# Designing a minibinder for FliL

The target is the flagellar protein FliL from Cellvibrio polysaccharolyticus.

Target sequence: MEAGNPVCQPPSRHQELCEVSIRIKSVKGWLLIAMAGCMALMAGFAQASAPAAAPDGVSYITFSPLVVNYGSGPRMKYLKAEISVRVADGATATAVQHHMPLLRNGLVMLFSQQSEEAVGSPEGKESLRQQALTAINQLIHEETGQGGVVDLFFNNLILQ

Starting minibinder: GWQRLRNHVIRVYRRKRSMSEEEKEQARQELIRILQELYDEGELSEEQVRQNYYYFYEMLYQQ

The predicted pose of the binder on its target:
Amino acid sequence: MEAGNPVCQPPSRHQELCEVSIRIKSVKGWLLIAMAGCMALMAGFAQASAPAAAPDGVSYITFSPLVVNYGSGPRMKYLKAEISVRVADGATATAVQHHMPLLRNGLVMLFSQQSEEAVGSPEGKESLRQQALTAINQLIHEETGQGGVVDLFFNNLILQ
Amino acid sequence: GWQRLRNHVIRVYRRKRSMSEEEKEQARQELIRILQELYDEGELSEEQVRQNYYYFYEMLYQQ
């Protein structure tokens, strides 16, 4: 060790910006950890994600469970949703299955925006159901022109 | 904030099949920027940033 060692300075405004960048870059490290954990979940999802939809028309498509943090308070809250949609025809069923990654993303964004107060009542949960149905229908319509997502159900909705 | 996130997700989703790996990296970096803004504004926690990024990554690379 010798006199040429460049000294890392104590935290400053300069380092605050670097720490923010490091936090975001560590999201890539989280990706590896999240990928490992999510690969286990995804493997389970892939095994269970094939809906037994009837080819004749109306069918139900069950989404793999979504776990999303929500609320703006200091304590971590999460929402676990098991969702099914009822679709009016085979074209809409195909569209929902084909665009599932987009639909799941849209639901994650919706759920991330929920406050604890907004979803803490039966009325709030019903409002969330309607918003989820609207969000899915909007995405499917924008991508395919289909409008056959008739209803959305929370088979299970856990707020913790 | 949220509108920018939604627009970015949809734009990337529509183009993902034709994107090079460099373009996908650029899309991931832009997403990080958007999520950072939401985090700085208090709209997302660190965990929510991670979750939103995870679902975007899955969307981007899923066939």

Every structure and outcome here is computed, with the effect of each change inferred from a model of the complex rather than measured.

## The first helix and the middle of the third

In the binder's first helix, Tyr13 hydrogen-bonds to the target's His99 and rests against Leu102 and Glu143, while Arg17 only grazes His98. Is Y13S/R17L a poorer binder than the starting design? Yes, it is predicted to be poorer. Ser13 keeps only the contact with Leu102, Leu17 finds no lasting partner, and the binder shifts. Losing the tyrosine's reach is the likelier cause, though the two changes are not tested separately.

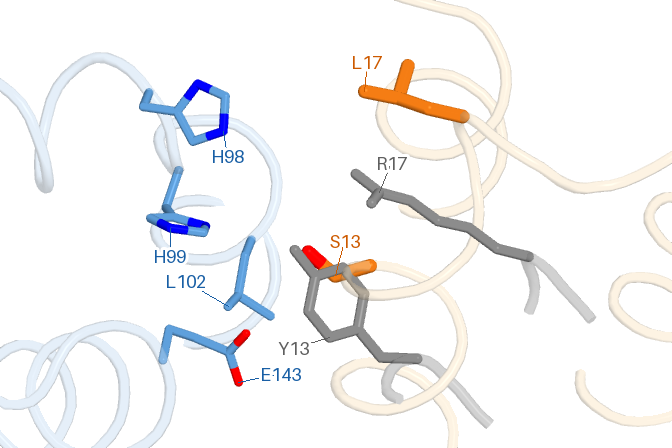
Y13S/R17L near the target's His98, His99, Leu102 and Glu143, with old side chains in gray, new ones in orange and target residues in blue. Each close-up shows one of several predicted models, with close polar atoms joined by dashes; only those that persist from model to model count as bonds in the text.

Asn52, in the binder's third helix, hydrogen-bonds to the target's Ser112. How does N52L stack up against the starting design? Far ahead in predicted binding, and it becomes the best design so far. Leu52 gives up the hydrogen bond and settles against the target's Met109. As the binder repositions, its Arg6 also reaches Met109, its Val49 meets Ile24, and its Gln29 hydrogen-bonds to Arg23. Leucine probably suits this spot because it covers a greasy methionine without burying a polar amide.

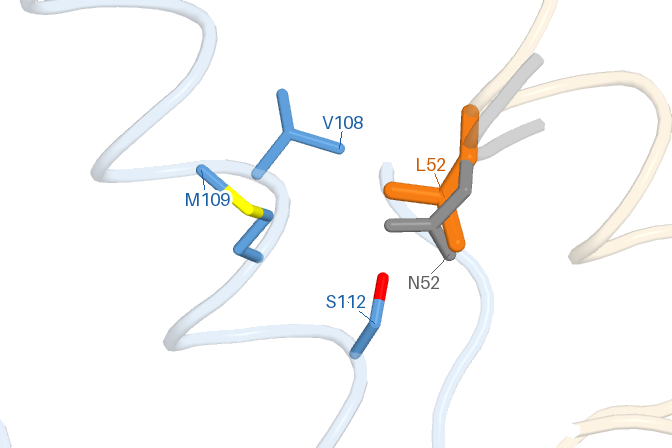
N52L beside the target's Val108, Met109 and Ser112.

Also in the third helix, Glu47 touches Met76 in a target loop. The binder's Tyr55 lies against Leu66 and Val108, and its backbone hydrogen-bonds to Asn105. Is E47Q/Y55V a good idea or a bad one? Neither, really: predicted binding holds steady, and the N52L design stays in front. Gln47 still touches Met76, while Val55 contacts Asn105 and Val108 but lets go of Leu66. Neither the charge nor the ring looks essential, unless the two changes offset each other.

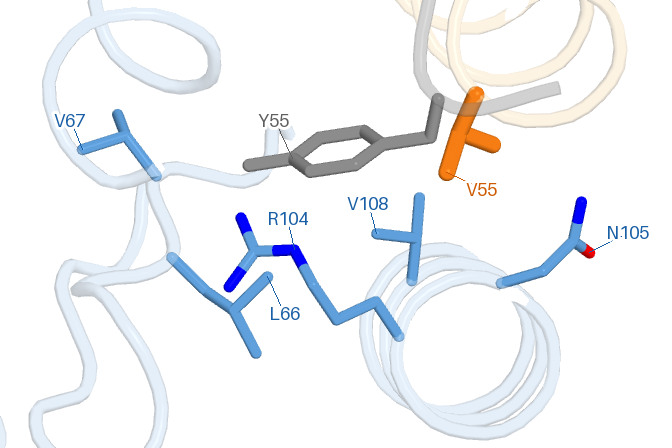
Y55V from the E47Q/Y55V variant, with the target's Leu66, Val67, Asn105 and Val108.

Y55V on its own again removes the ring that spans the target's Leu66 and Val108. Is it correct to say that this variant outperforms the best design so far? No, the prediction puts them on par, and the change is not kept. Val55 sits against Asn105 and Val108, and the binder's Gln51 now reaches Val108 too, although its Arg6 and Met59 each lose a contact. A small nonpolar side chain seems to be enough here.

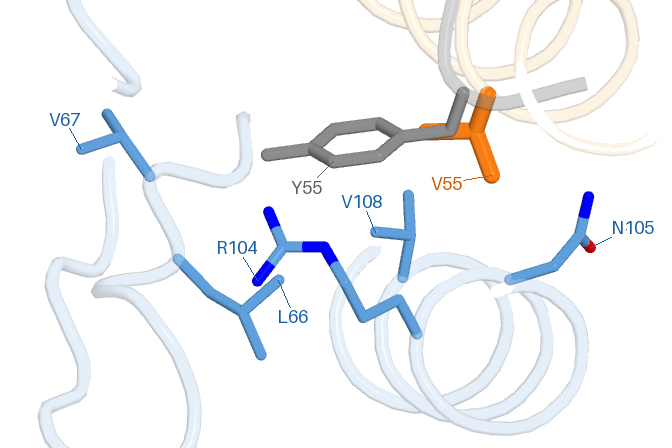
Y55V alone, among the target's Leu66, Val67, Arg104, Asn105 and Val108.

Leu31, in the binder's second helix, has no consistent contact with FliL. What is the verdict on L31A/Y55V, which shortens it along with the tyrosine beside the target's Leu66 and Val108? Neutral in the model, so neither change is adopted. Ala31 stays clear of the target, and Val55 makes the same contacts as before. The binder's Val9 slips off Met109 at no evident cost. Position 31 apparently contributes little to this interface.

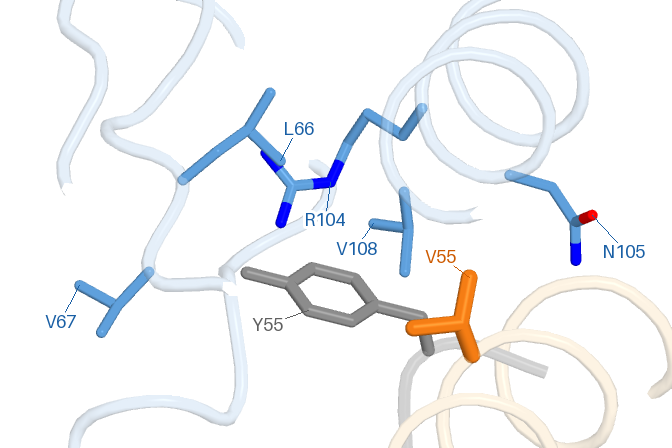
Y55V from the L31A/Y55V variant, with the target's Leu66, Asn105 and Val108.

## Around the target's Leu139 and Met76

The binder's Ile10, in the first helix, rests on the target's Leu139. Its Glu46, in the third, only skims Trp30, Leu31 and Ile33 of the target. Is I10H/E46W deleterious? Yes, predicted binding falls sharply. His10 merely brushes Leu102, Leu139 and Glu142, while Trp46 leans on the target's Ile24 and Val27. A polar ring may be a poor partner for Leu139, but the bulky tryptophan could share the blame.

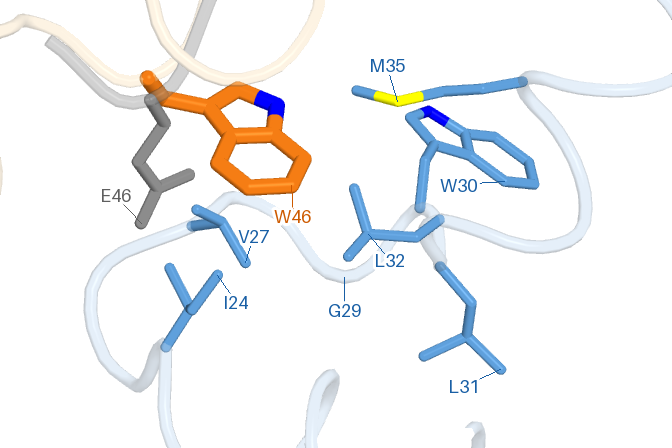
E46W from the I10H/E46W variant, near the target's Ile24, Val27, Trp30 and Leu31.

I10M swaps the branched side chain against the target's Leu139 for a longer, flexible one. Is it a poorer binder than the best design so far? Yes, the model rates it poorer. Met10 reaches Leu102 and Glu143 as well as Leu139, but the binder's Arg6 loses Met109 and its Val9 loses Asn105. Touching more residues need not mean fitting better, and compact isoleucine may let the rest of the helix sit more snugly.

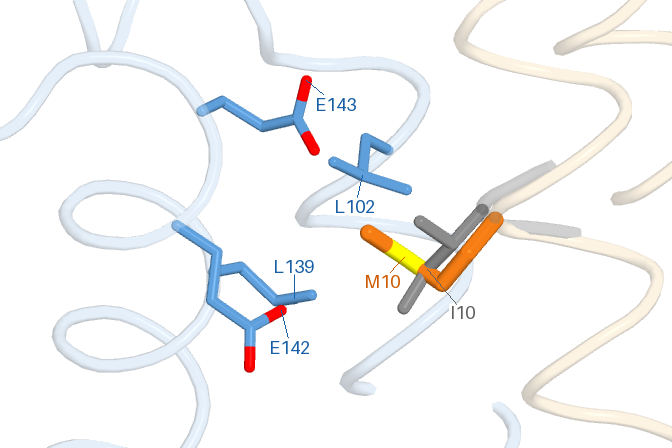
I10M with the target's Leu102, Leu139, Glu142 and Glu143.

E47K reverses the charge of the binder residue that touches the target's Met76. How does it compare with the best design so far? Roughly level in predicted binding, so Glu47 stays. Lys47 still touches Met76, though the binder shifts and its Gln29 loses the hydrogen bond to Arg23. Glutamate, glutamine and lysine all make the Met76 contact, which suggests that it relies on the side chain's carbon stem more than its tip.

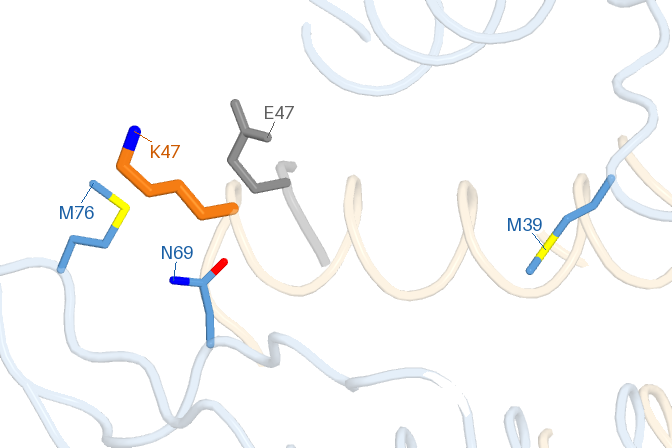
E47K near the target's Met39, Asn69 and Met76.

## The far ends of the first and third helices

The binder's Tyr13 hydrogen-bonds to the target's His99 and lies against Leu102, and its neighbor Arg14 forms a salt bridge with Glu143. Is Y13H/R14H a good move or a bad one? A bad one, as predicted binding drops. His13 keeps the hydrogen bond and the Leu102 contact but nestles less against His99. His14 hydrogen-bonds to Glu143, and the binder moves. Histidine is mostly uncharged at neutral pH, so the lost salt bridge is a plausible cause, although either change could contribute.

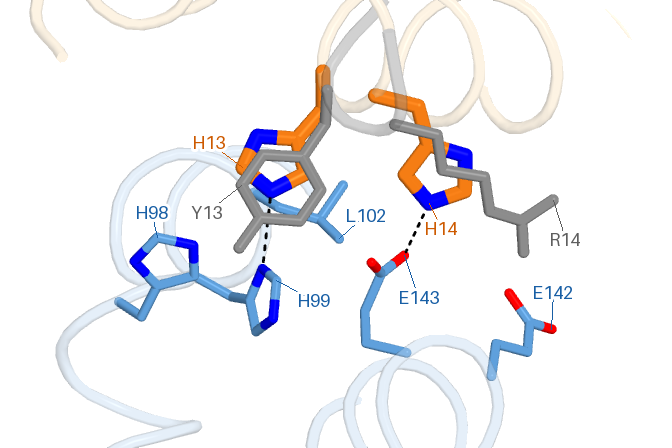
Y13H/R14H with the target's His98, His99, Leu102, Glu142 and Glu143.

At the end of the binder's third helix, Tyr61 has no regular partner on FliL, and Gln62, just beyond it, touches the target's Pro101. Does Y61V/Q62I outperform the best design so far? No, it is predicted to underperform. Val61 grazes the target's Met42, and Ile62 contacts Phe45 as well as Pro101. The binder shifts, and its Arg28 loses a salt bridge to Glu16. That rearrangement may outweigh the added nonpolar contact, but it cannot be pinned on either change.

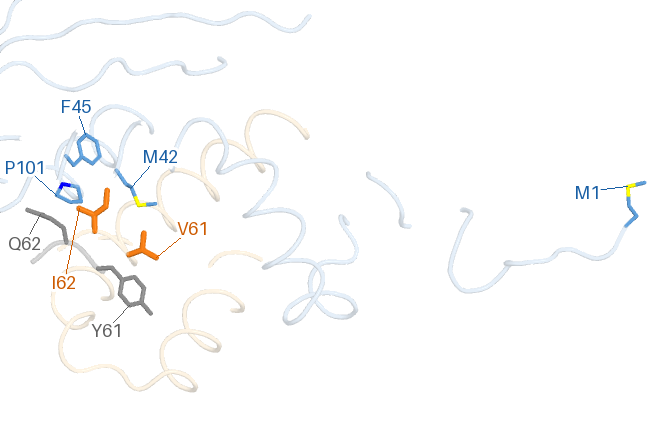
Y61V/Q62I near the target's Met42, Phe45 and Pro101.

R14N puts a short, neutral amide in place of the binder arginine that pairs with the target's Glu143. What is the verdict? Strongly detrimental to predicted binding. Asn14 still hydrogen-bonds to Glu143, but the salt bridge and the close packing disappear, and the binder's Val49 and Tyr53 lose contacts farther away. Together with the histidine variant, this suggests that a hydrogen bond is not enough: Glu143 favors a long, positively charged partner.

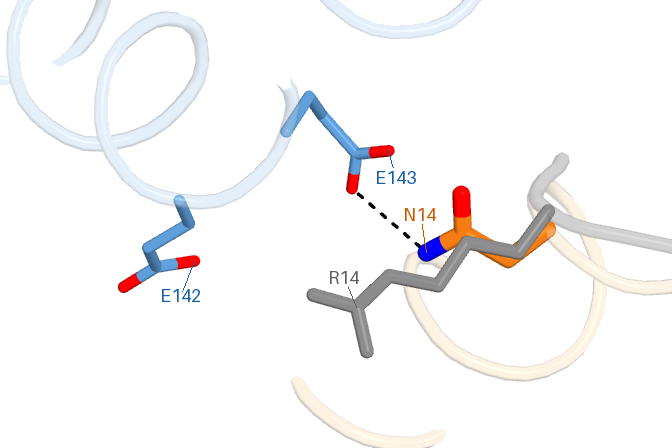
R14N facing the target's Glu142 and Glu143.

## The target's strand and the helix beside it

In the binder's third helix, Arg50 only brushes the target's Ala34, Ala36 and Met39. Gln51 lies along a target strand, touching Val68 and hydrogen-bonding to the backbone of Val67 and to Asn69. Is R50E/Q51R deleterious? No, it is predicted to be advantageous, and both changes join N52L in the best design so far. The binder shifts, leaving Glu50 without a stable target contact. Arg51 gives up the backbone bonds but stretches over Val67 and Val68 and still hydrogen-bonds to Asn69. Its long stem and polar tip plausibly suit this mixed surface, though the gain belongs to the pair.

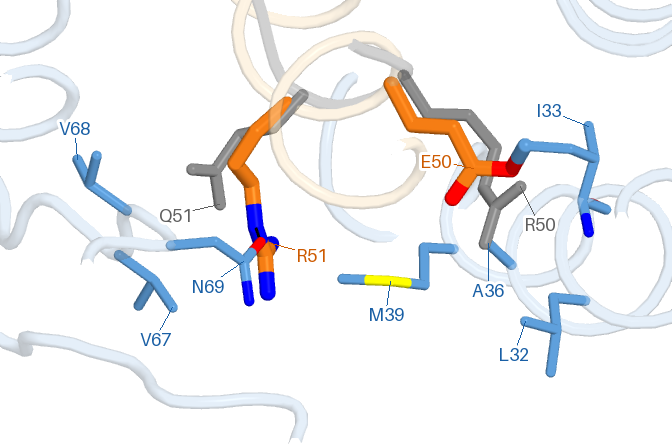
R50E/Q51R with the target's Ala36, Met39, Val67, Val68 and Asn69.

The binder's Val9 sits against the target's Asn105 and Met109, and its new Arg51 covers Val67 and Val68 and bonds to Asn69. Is V9L/R51W a poorer binder than the best design so far? Yes, far poorer in the prediction. Leu9 keeps the same partners, while Trp51 retains the hydrogen bond and adds contact with Ala36. The contacts alone do not explain the drop. The binder shifts, so either larger side chain may be crowding the interface.

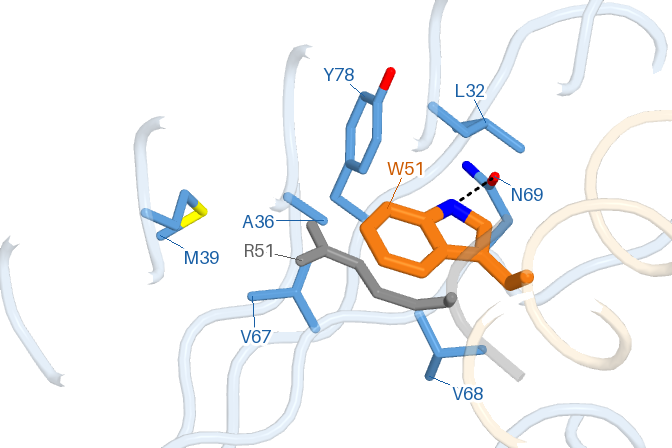
R51W from the V9L/R51W variant, with the target's Ala36, Val67, Val68 and Asn69.

Trp2, at the start of the binder's first helix, covers the target's Met109, Ser112 and Gln113. Glu58, in the third helix, forms a salt bridge with Arg104. Where does W2L/E58R stand against the best design so far? Far behind in predicted binding. Leu2 reaches only Gln113, and Arg58 has no lasting partner. The binder shifts, and its Phe56 and Met59 both lose hold of Asn105. Shrinking a broad ring and placing a positive charge near Arg104 could each be costly.

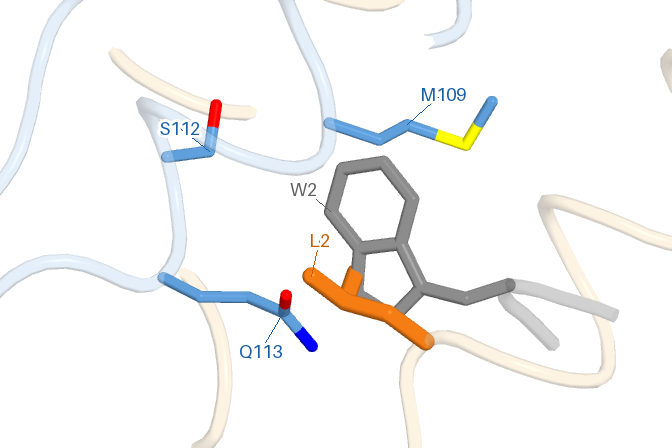
W2L from the W2L/E58R variant, with the target's Met109, Ser112 and Gln113.

The binder's Tyr13 now hydrogen-bonds to both His99 and the backbone of His98 on the target, besides touching Leu102. The backbone of its Phe56 bonds to Asn105. Is Y13M/F56S a good idea or a bad one? A very bad one by the prediction, and the model cannot place this binder with any confidence, so there are no reliable new contacts to read. Methionine lacks tyrosine's hydroxyl, and losing the phenylalanine might loosen the binder's own fold, but both explanations are conjecture.

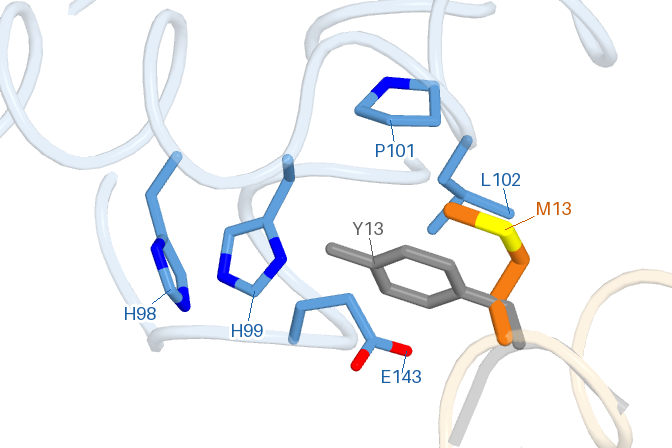
Y13M from the Y13M/F56S variant, laid onto the earlier design's pose, with the target's His98, His99 and Leu102.

E58L changes only the binder glutamate that pairs with the target's Arg104. Is it fair to say that it beats the best design so far? No, its predicted binding is weaker. Leu58 finds the target's Met42, but the salt bridge is gone. Both replacements at this position lose that bridge and fall behind, which suggests that a negative charge facing Arg104 is worth more than a new greasy contact.

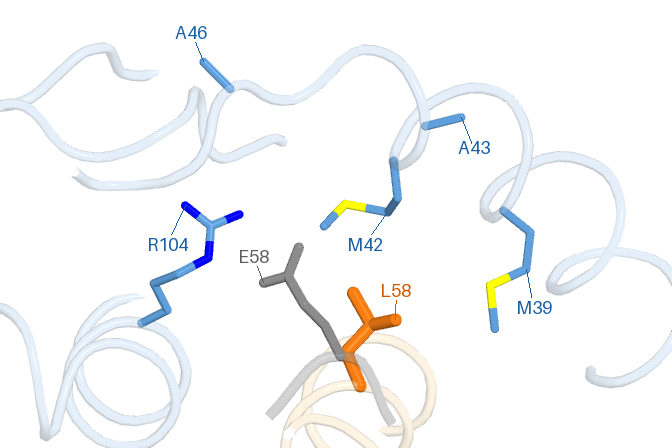
E58L near the target's Met39, Met42 and Arg104.

R51Y puts a ring where the binder's arginine runs over the target's Val67 and Val68 to bond with Asn69. What is the verdict on this one? Detrimental, according to the model. Tyr51 touches all three residues and Tyr78 too, but loses the hydrogen bond. The tryptophan variant kept that bond and also fell behind, albeit with a second change, so arginine's flexibility or charge may matter as well.

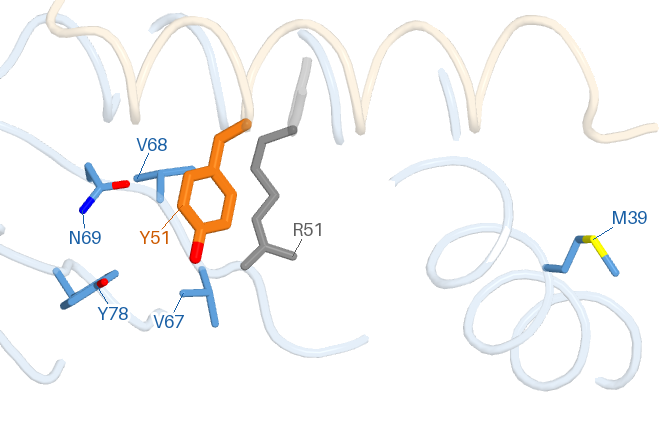
R51Y with the target's Val67, Val68, Asn69 and Tyr78.

## Around the target's Pro101 and Leu102

Met59, late in the binder's third helix, fits against the target's Pro101 and Asn105. Is M59I deleterious? Yes, severely so in the prediction. Ile59 keeps both partners and adds Leu102, but the binder moves: its Leu52 leaves Val108, its Val49 leaves Ile24, and its Phe56 loses the backbone bond to Asn105. Isoleucine branches close to the backbone, and that bulk probably displaces the helix where slender methionine can bend to fit.

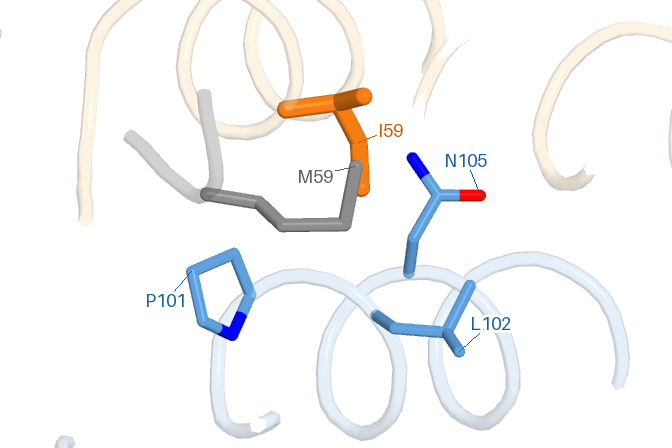
M59I with the target's Pro101, Leu102 and Asn105.

The binder's Ile10 rests on the target's Leu139, and its Gln62 on Pro101. Is I10Y/Q62M a poorer binder than the best design so far? Yes, it is expected to bind less well. Tyr10 spreads across Leu102, Met109 and Leu139, while Met62 drifts off Pro101. The binder shifts, and its Arg14 gains a salt bridge to Glu142. As with Met10, a wider reach brings no predicted gain, though the lost Pro101 contact may also count.

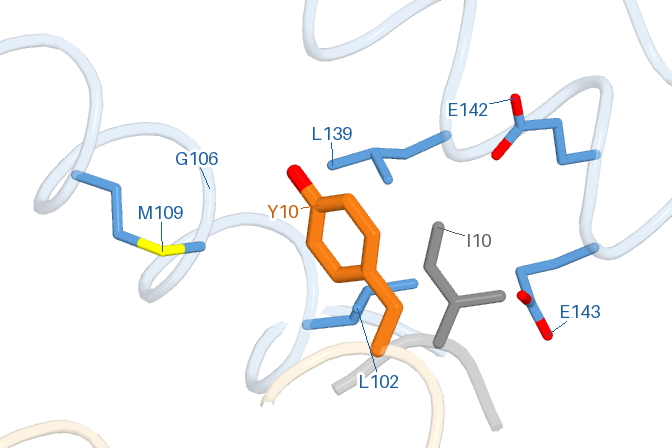
I10Y from the I10Y/Q62M variant, with the target's Leu102, Met109, Leu139 and Glu142.

## What FliL wants from a binder

The best design overall carries R50E/Q51R/N52L. It is predicted to bind far better than the starting design, and its interface is modelled with confidence.

Final sequence: GWQRLRNHVIRVYRRKRSMSEEEKEQARQELIRILQELYDEGELSEEQVERLYYYFYEMLYQQ

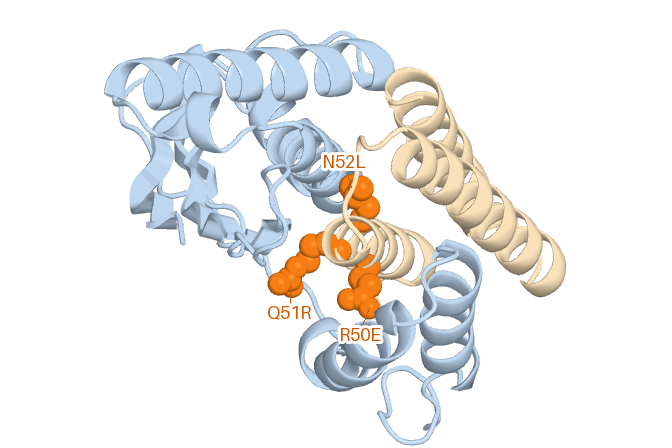
The whole final complex, with the target in pale blue, the binder in pale orange and the side chains that differ from the start as orange spheres.

The predictions favor a nonpolar center over the target's Val108 and Met109. Leucine at binder position 52 is the clearest single gain, and the binder's Trp2, Leu5, Arg6 and Val9 also gather around Met109. Nearby, the model prefers compact isoleucine at position 10 against Leu139 and unbranched methionine at 59 against Pro101 and Asn105.

Around that center, the predictions favor complementary charges: arginine at binder position 14 for the target's Glu143, and glutamate at 58 for Arg104. Along the target's strand they favor arginine at 51, introduced together with glutamate at 50. The binder's Tyr13, bonded to His98 and His99, and its Trp2 look worth keeping, though neither was changed alone.

There is more freedom at binder position 47, which accepts either charge, at 55, which tolerates valine, and at 31, which tolerates alanine. What the predictions discourage is giving up the salt bridges at 14 and 58, putting a ring at 10 or 51, or branching the side chain at 59. Several such variants touch more of FliL and still fall behind in predicted binding.